The target was the BRCT domain of DNA ligase from Nitrosomonas europaea.

Target sequence: RTNLAVPGKTFVLTGTLPTMTRDQAKNRIEQQGGKVTGSVSSATSYVVAGSDPGSKYARAIELGIPVLDEDQLLSLLRDTSSSE

Starting nanobody, numbered sequentially along the chain: EVQLVESGGGLVQPGGSLRLSCAASGRISSGNSMAWYRQAPGKGRELVAGIDGFGRTTYADSVKGRFTISRDNAKNTLYLQMNSLRPEDTAVYYCAASRRLIALQFLYDEKVFAYWGQGTLVTVSS

All structures and binding effects were predicted computationally rather than measured.

## Variant 1: D109M

In the nanobody's CDR3 loop, D109 formed a hydrogen bond with target Y57. The predicted affinity of the D109M variant came out far behind that of the starting design, which remained the current lead. No reliable binding pose emerged. Methionine lacks the carboxylate that accepted the bond, a likely reason for the loss.

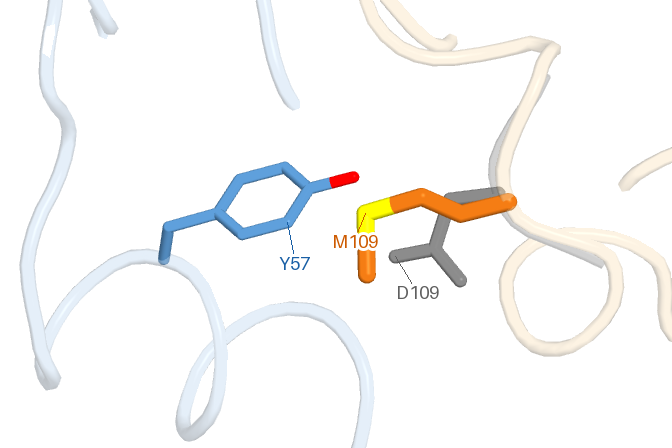
D109M beside target Y57, with the old side chain in gray, the new one in orange and the target in blue. In every panel, a dashed line is a polar contact in that particular model; the text goes by what most predictions agree on, which may be fewer bonds.

## Variant 2: I102L

I102L altered a CDR3 residue that rested against target V67. The prediction was that binding would be severely compromised if this mutation were made. The complex could not be modelled with confidence. Because leucine and isoleucine differ only in where they branch, the fit here probably depended on shape as well as hydrophobicity.

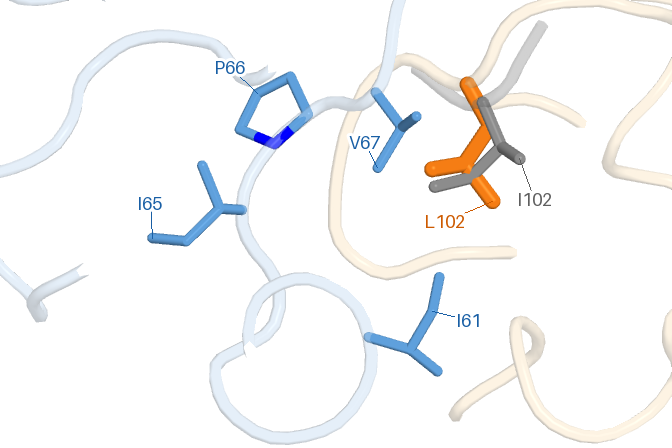
I102L with target I61, I65, P66 and V67.

## Variant 3: D109N

D109N put an amide in place of the carboxylate bonded to target Y57. Its computed effect on binding was strongly detrimental, and the nanobody had no clear placement. Asparagine is about the same size as aspartate and can still hydrogen bond, so the negative charge, which makes a stronger acceptor, may have mattered.

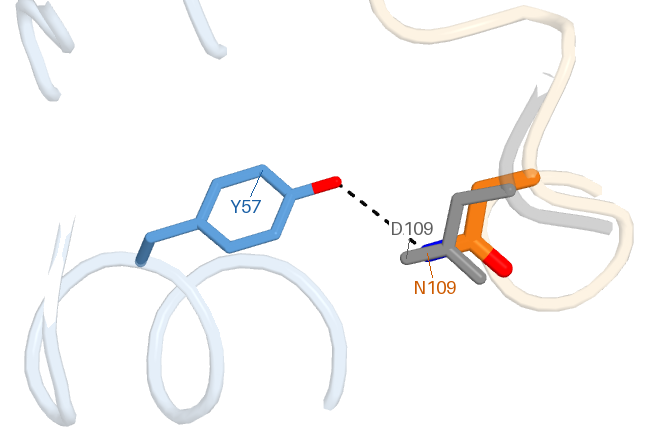
D109N next to target Y57.

## Variant 4: F54L

F54L removed an aromatic ring in CDR2 that lay against target Q72. This probably left the nanobody binding about as tightly in the model, and the mutation was not kept. Leucine also touched Q72, suggesting that this contact did not require a ring.

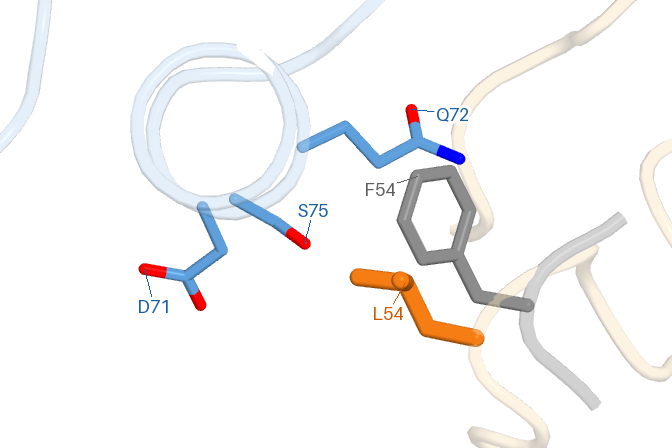
F54L near target D71, Q72 and S75.

## Variant 5: V112F

V112F enlarged a CDR3 side chain in contact with target I61. With this mutation included, the nanobody was expected to underperform the current lead by a wide margin. No dependable pose was available to explain why, although a phenyl ring may simply have been too large for the space valine occupied.

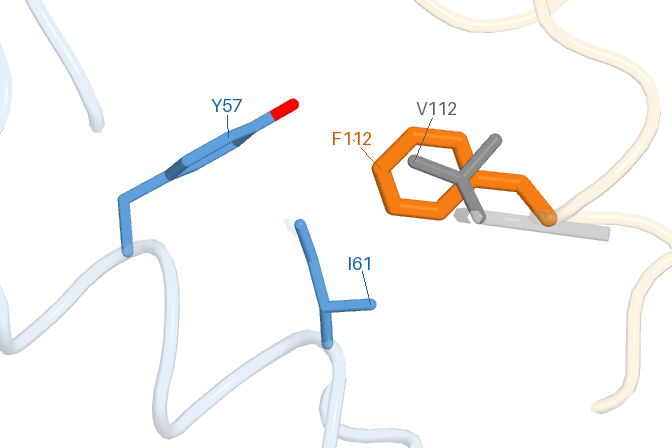
V112F with target Y57 and I61.

## Variant 6: R99N, I102Y and Q105H

R99N, I102Y and Q105H changed CDR3 together. Binder R99 had grazed target G64, I102 had rested on target V67, and Q105 had brushed target A49 and D69. The variant's predicted affinity fell far behind the current lead's, and its pose was uncertain. Tyrosine at the already sensitive position 102 was a plausible cause, but the three effects could not be separated.

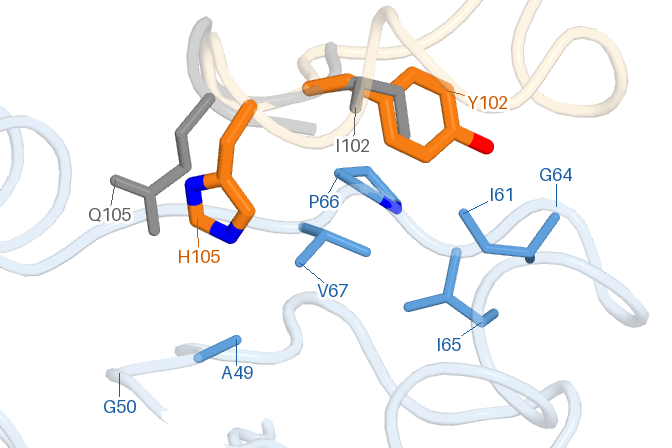
I102Y and Q105H near target A49, I61, P66 and V67.

## Variant 7: L101Y

L101Y changed a CDR3 residue that shared a backbone hydrogen bond with target V67 and leaned on target L68. The model indicated that binding would improve if it were made, and this variant became the current lead.

Tyrosine kept both interactions and added packing against target V67 and Q72. The larger ring probably covered more of the surface, enough to outweigh the loss of a hydrogen bond between binder D52 and target Q72.

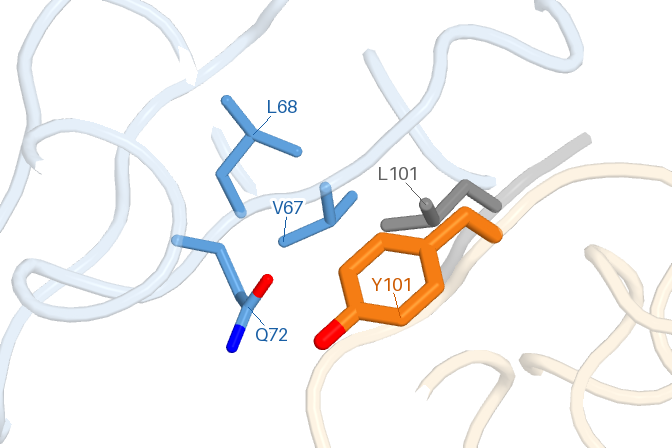
L101Y alongside target V67, L68 and Q72.

## Variant 8: F106W

F106W enlarged the CDR3 ring that sat among target A49, Y57 and V67. Its predicted effect on binding was very unfavorable. Tryptophan still touched A49 and Y57, but exchanged V67 for target P53. The bigger ring apparently could not settle where phenylalanine had.

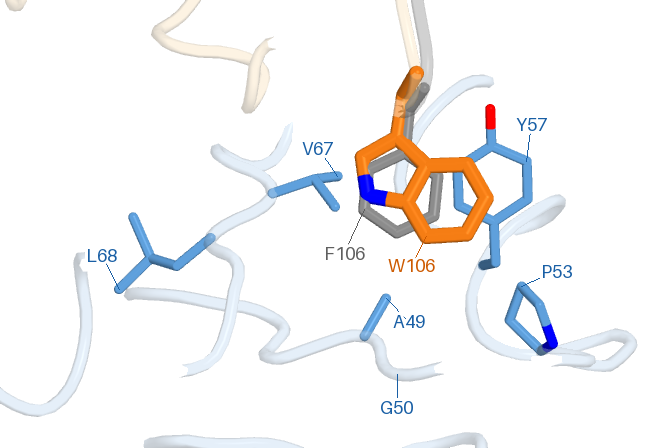
F106W among target A49, P53, Y57 and V67.

## Variant 9: F54Y, Q105T and Y108R

This variant combined F54Y, Q105T and Y108R. Binder F54 had lain against target Q72, Q105 had only skimmed target A49 and D69, and Y108 in CDR3 had made no lasting contact. Together the mutations were predicted to leave the nanobody binding more tightly, and all three joined the current lead.

T105 formed a hydrogen bond with target D69, which binder F106 now also touched, while Y54 and R108 made no consistent contact. Binder R56 gave up its salt bridge with D69 and its packing against Q72, but both it and binder Y101 gained hydrogen bonds to Q72. Threonine's short side chain may have placed its hydroxyl well for D69, though no mutation could be credited alone.

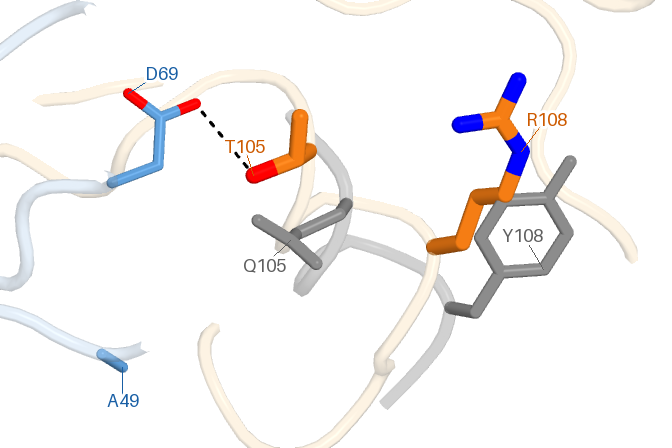
Q105T and Y108R with target A49 and D69.

## Variant 10: R56K, Y101S and K111V

Next came R56K, Y101S and K111V. Binder R56 in CDR2 and Y101 had both hydrogen bonded to target Q72, Y101 had also covered target L68, and K111 in CDR3 had grazed target I61. As long as it carried these mutations, the nanobody was expected to fall far short of the current lead.

S101 kept only the backbone bond to target V67, K56 had no stable contact, and V111 still grazed I61. Binder T105 and F106 lost target D69. New hydrogen bonds from binder D52 to target Q72 and from binder R100 to the target G64 backbone evidently did not compensate. Losing the ring at 101 probably contributed.

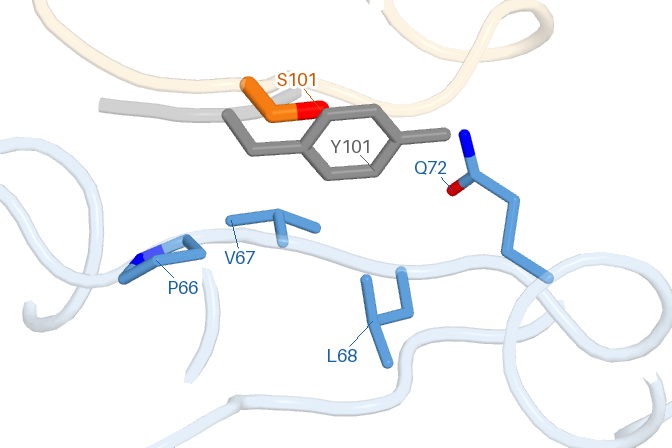
Y101S beside target P66, V67, L68 and Q72.

## Variant 11: R56A, R100L and D109F

R56A, R100L and D109F removed three charges. Binder R56 and D109 had bonded to target Q72 and Y57, respectively, and R100 in CDR3 had lain across target G64 and P66. Set against the current lead, the computed affinity came out far behind, with no convincing pose. This agreed with earlier losses of the carboxylate at 109, without isolating that cause.

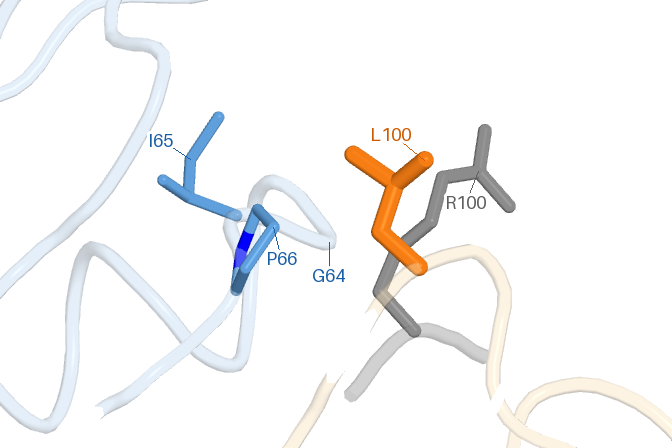
R100L near target G64, I65 and P66.

## Variant 12: D109E

D109E lengthened the side chain bonded to target Y57 by one carbon. Binding would probably be compromised by this change, according to the prediction. Glutamate nevertheless kept the hydrogen bond, and both it and binder K111 gained packing against Y57, so the contacts did not explain the decline. Keeping the charge may have preserved the pose, while the longer chain cost more to hold in place.

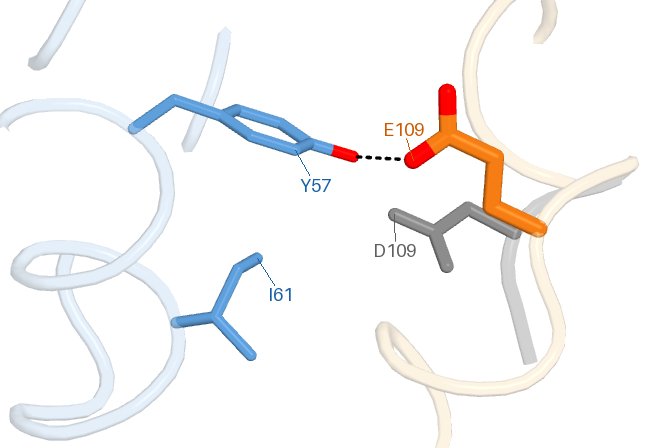
D109E with target Y57 and I61.

## Variant 13: D52I

D52I replaced a CDR2 residue that by now only brushed target Q72. Its modelled effect on binding was detrimental. Isoleucine made no persistent contact, and the hydrogen bonds from binder R56 to target Q72 and from binder T105 to target D69 disappeared. Aspartate may therefore have helped indirectly, by positioning other nanobody side chains.

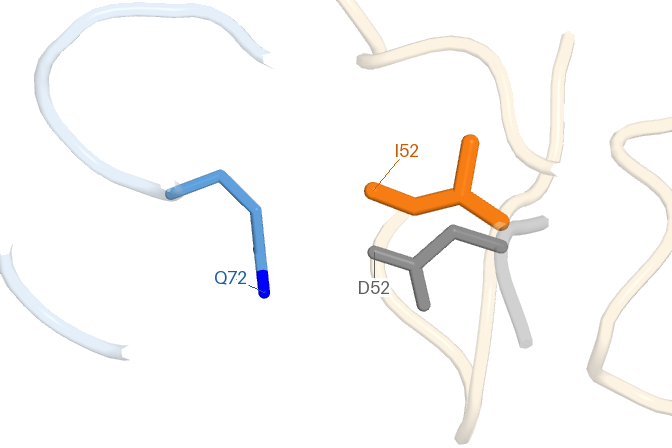
D52I near target Q72.

## Variant 14: A103K

A103K changed a CDR3 residue that shared a backbone hydrogen bond with target V67 and nestled against target L68 and D69. It was predicted to leave the nanobody binding far less tightly, and no trustworthy pose was found. Although lysine could in principle pair with D69, the closely apposed backbones probably left no room for it.

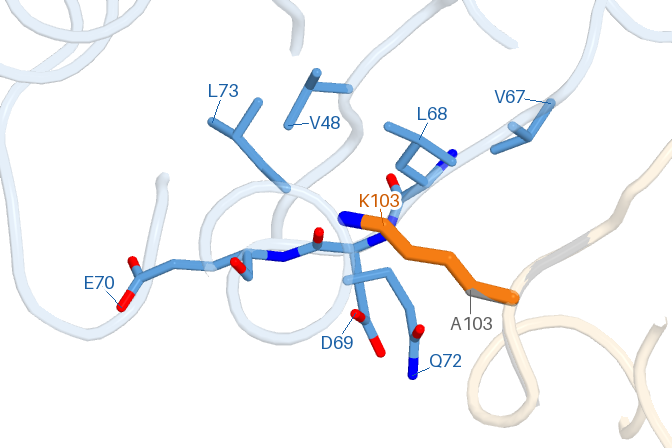
A103K laid onto the earlier design's pose, with target V67, L68, D69 and Q72.

## Variant 15: R100S, Y101R and D109E

R100S, Y101R and D109E were made together. Binder R100 had touched target G64 and P66, Y101 had engaged target V67, L68 and Q72, and D109 had bonded to target Y57. With all three included, the nanobody was expected to trail the current lead badly.

S100 touched G64 and bonded to the backbone of target I65, and E109 still held Y57, but R101 retained only its backbone bond to V67. Since D109E alone had cost less, the missing tyrosine contacts plausibly added to the damage.

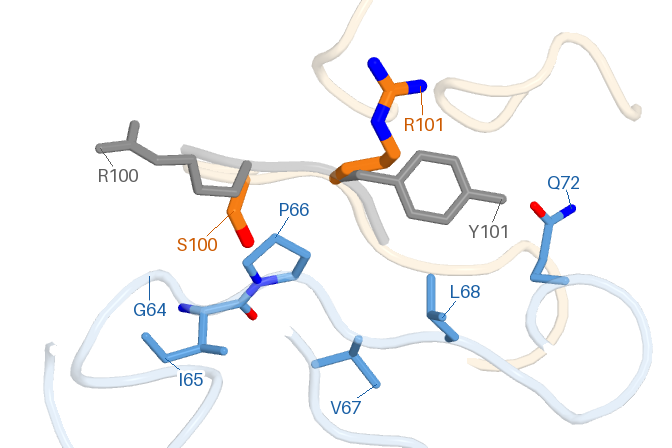
Y101R and R100S with target G64 through L68 and Q72.

## Variant 16: A103Y

A103Y placed a ring where alanine had bonded to the target V67 backbone and met target L68 and D69. The predicted affinity came out far below the current lead's, and the nanobody could not be placed reliably. With lysine and tyrosine faring alike despite their different chemistry, size was the likeliest problem.

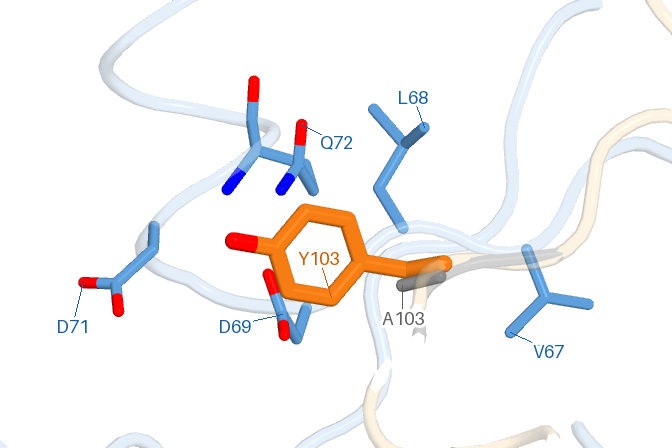
A103Y laid onto the earlier design's pose, with target V67, L68, D69 and Q72.

## Variant 17: R100G, Y101L and T105G

R100G, Y101L and T105G shrank three CDR3 residues. Binder R100 had rested on target G64 and P66, Y101 had contacted target V67, L68 and Q72, and T105 had bonded to target D69. If all three were made, the model suggested, binding would be greatly weakened.

G100 only grazed G64, and G105 had no regular contact. L101 kept the backbone bond to V67 and touched P66, but lost L68 and Q72. Giving up the side-chain hydrogen bonds at both 101 and 105 was a likely cause.

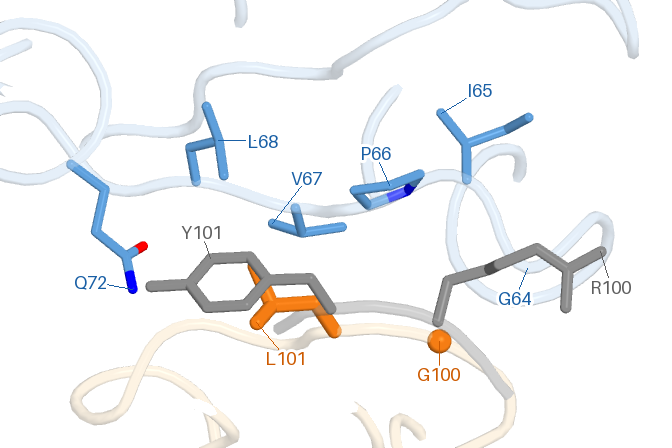
Y101L and R100G beside target G64 through L68 and Q72.

## Variant 18: R100G

R100G alone removed the side chain lying across target G64 and P66. Its predicted effect on binding was favorable, and the variant became the current lead.

Glycine scarcely reached G64, and binder R56 lost its bond to target Q72, but binder Y101 gained packing against P66. Removing arginine may have given the tyrosine room, or let the loop settle more comfortably. The result also pointed to Y101L, T105G or both as the source of the previous variant's loss, showing how a combination can hide a useful mutation.

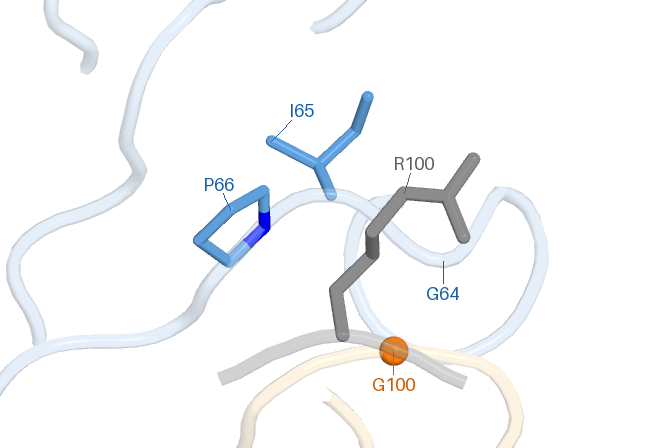
R100G next to target G64, I65 and P66.

## The final design

The best design carried F54Y, R100G, L101Y, Q105T and Y108R, and was predicted to bind far better than the starting nanobody, with a confidently modelled interface.

Final sequence: EVQLVESGGGLVQPGGSLRLSCAASGRISSGNSMAWYRQAPGKGRELVAGIDGYGRTTYADSVKGRFTISRDNAKNTLYLQMNSLRPEDTAVYYCAASRGYIALTFLRDEKVFAYWGQGTLVTVSS

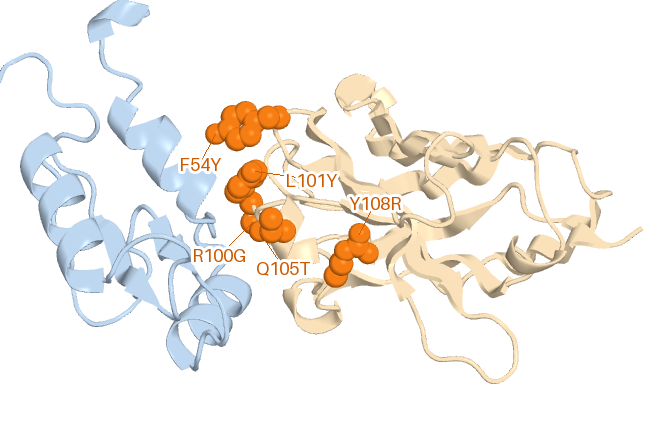
The final complex, with the target in pale blue, the nanobody in pale orange and side chains that differ from the start as orange spheres.

## What this target wanted

The predictions favored a CDR3 that ran along target residues P66 to D69, held by backbone hydrogen bonds from binder positions 101 and 103 to target V67. Position 101 did best with tyrosine, which covered target P66, L68 and Q72 and hydrogen bonded to Q72. Position 103 favored the small alanine, and position 100 did better with glycine than arginine.

Around this core, the models preferred closely fitted hydrophobic side chains: I102 against target V67, F106 among target A49, Y57 and V67, and V112 against target I61. They also favored a short carboxylate, D109, facing target Y57. Binder T105 bonded to target D69 and binder R99 to the target E62 backbone, though neither position was tested alone. CDR2 contributed little direct contact in the end, yet D52 was preferred to isoleucine.

The predictions argued against adding bulk at binder positions 103, 106 or 112, altering the branching at 102, removing the ring at 101, and neutralizing or lengthening D109.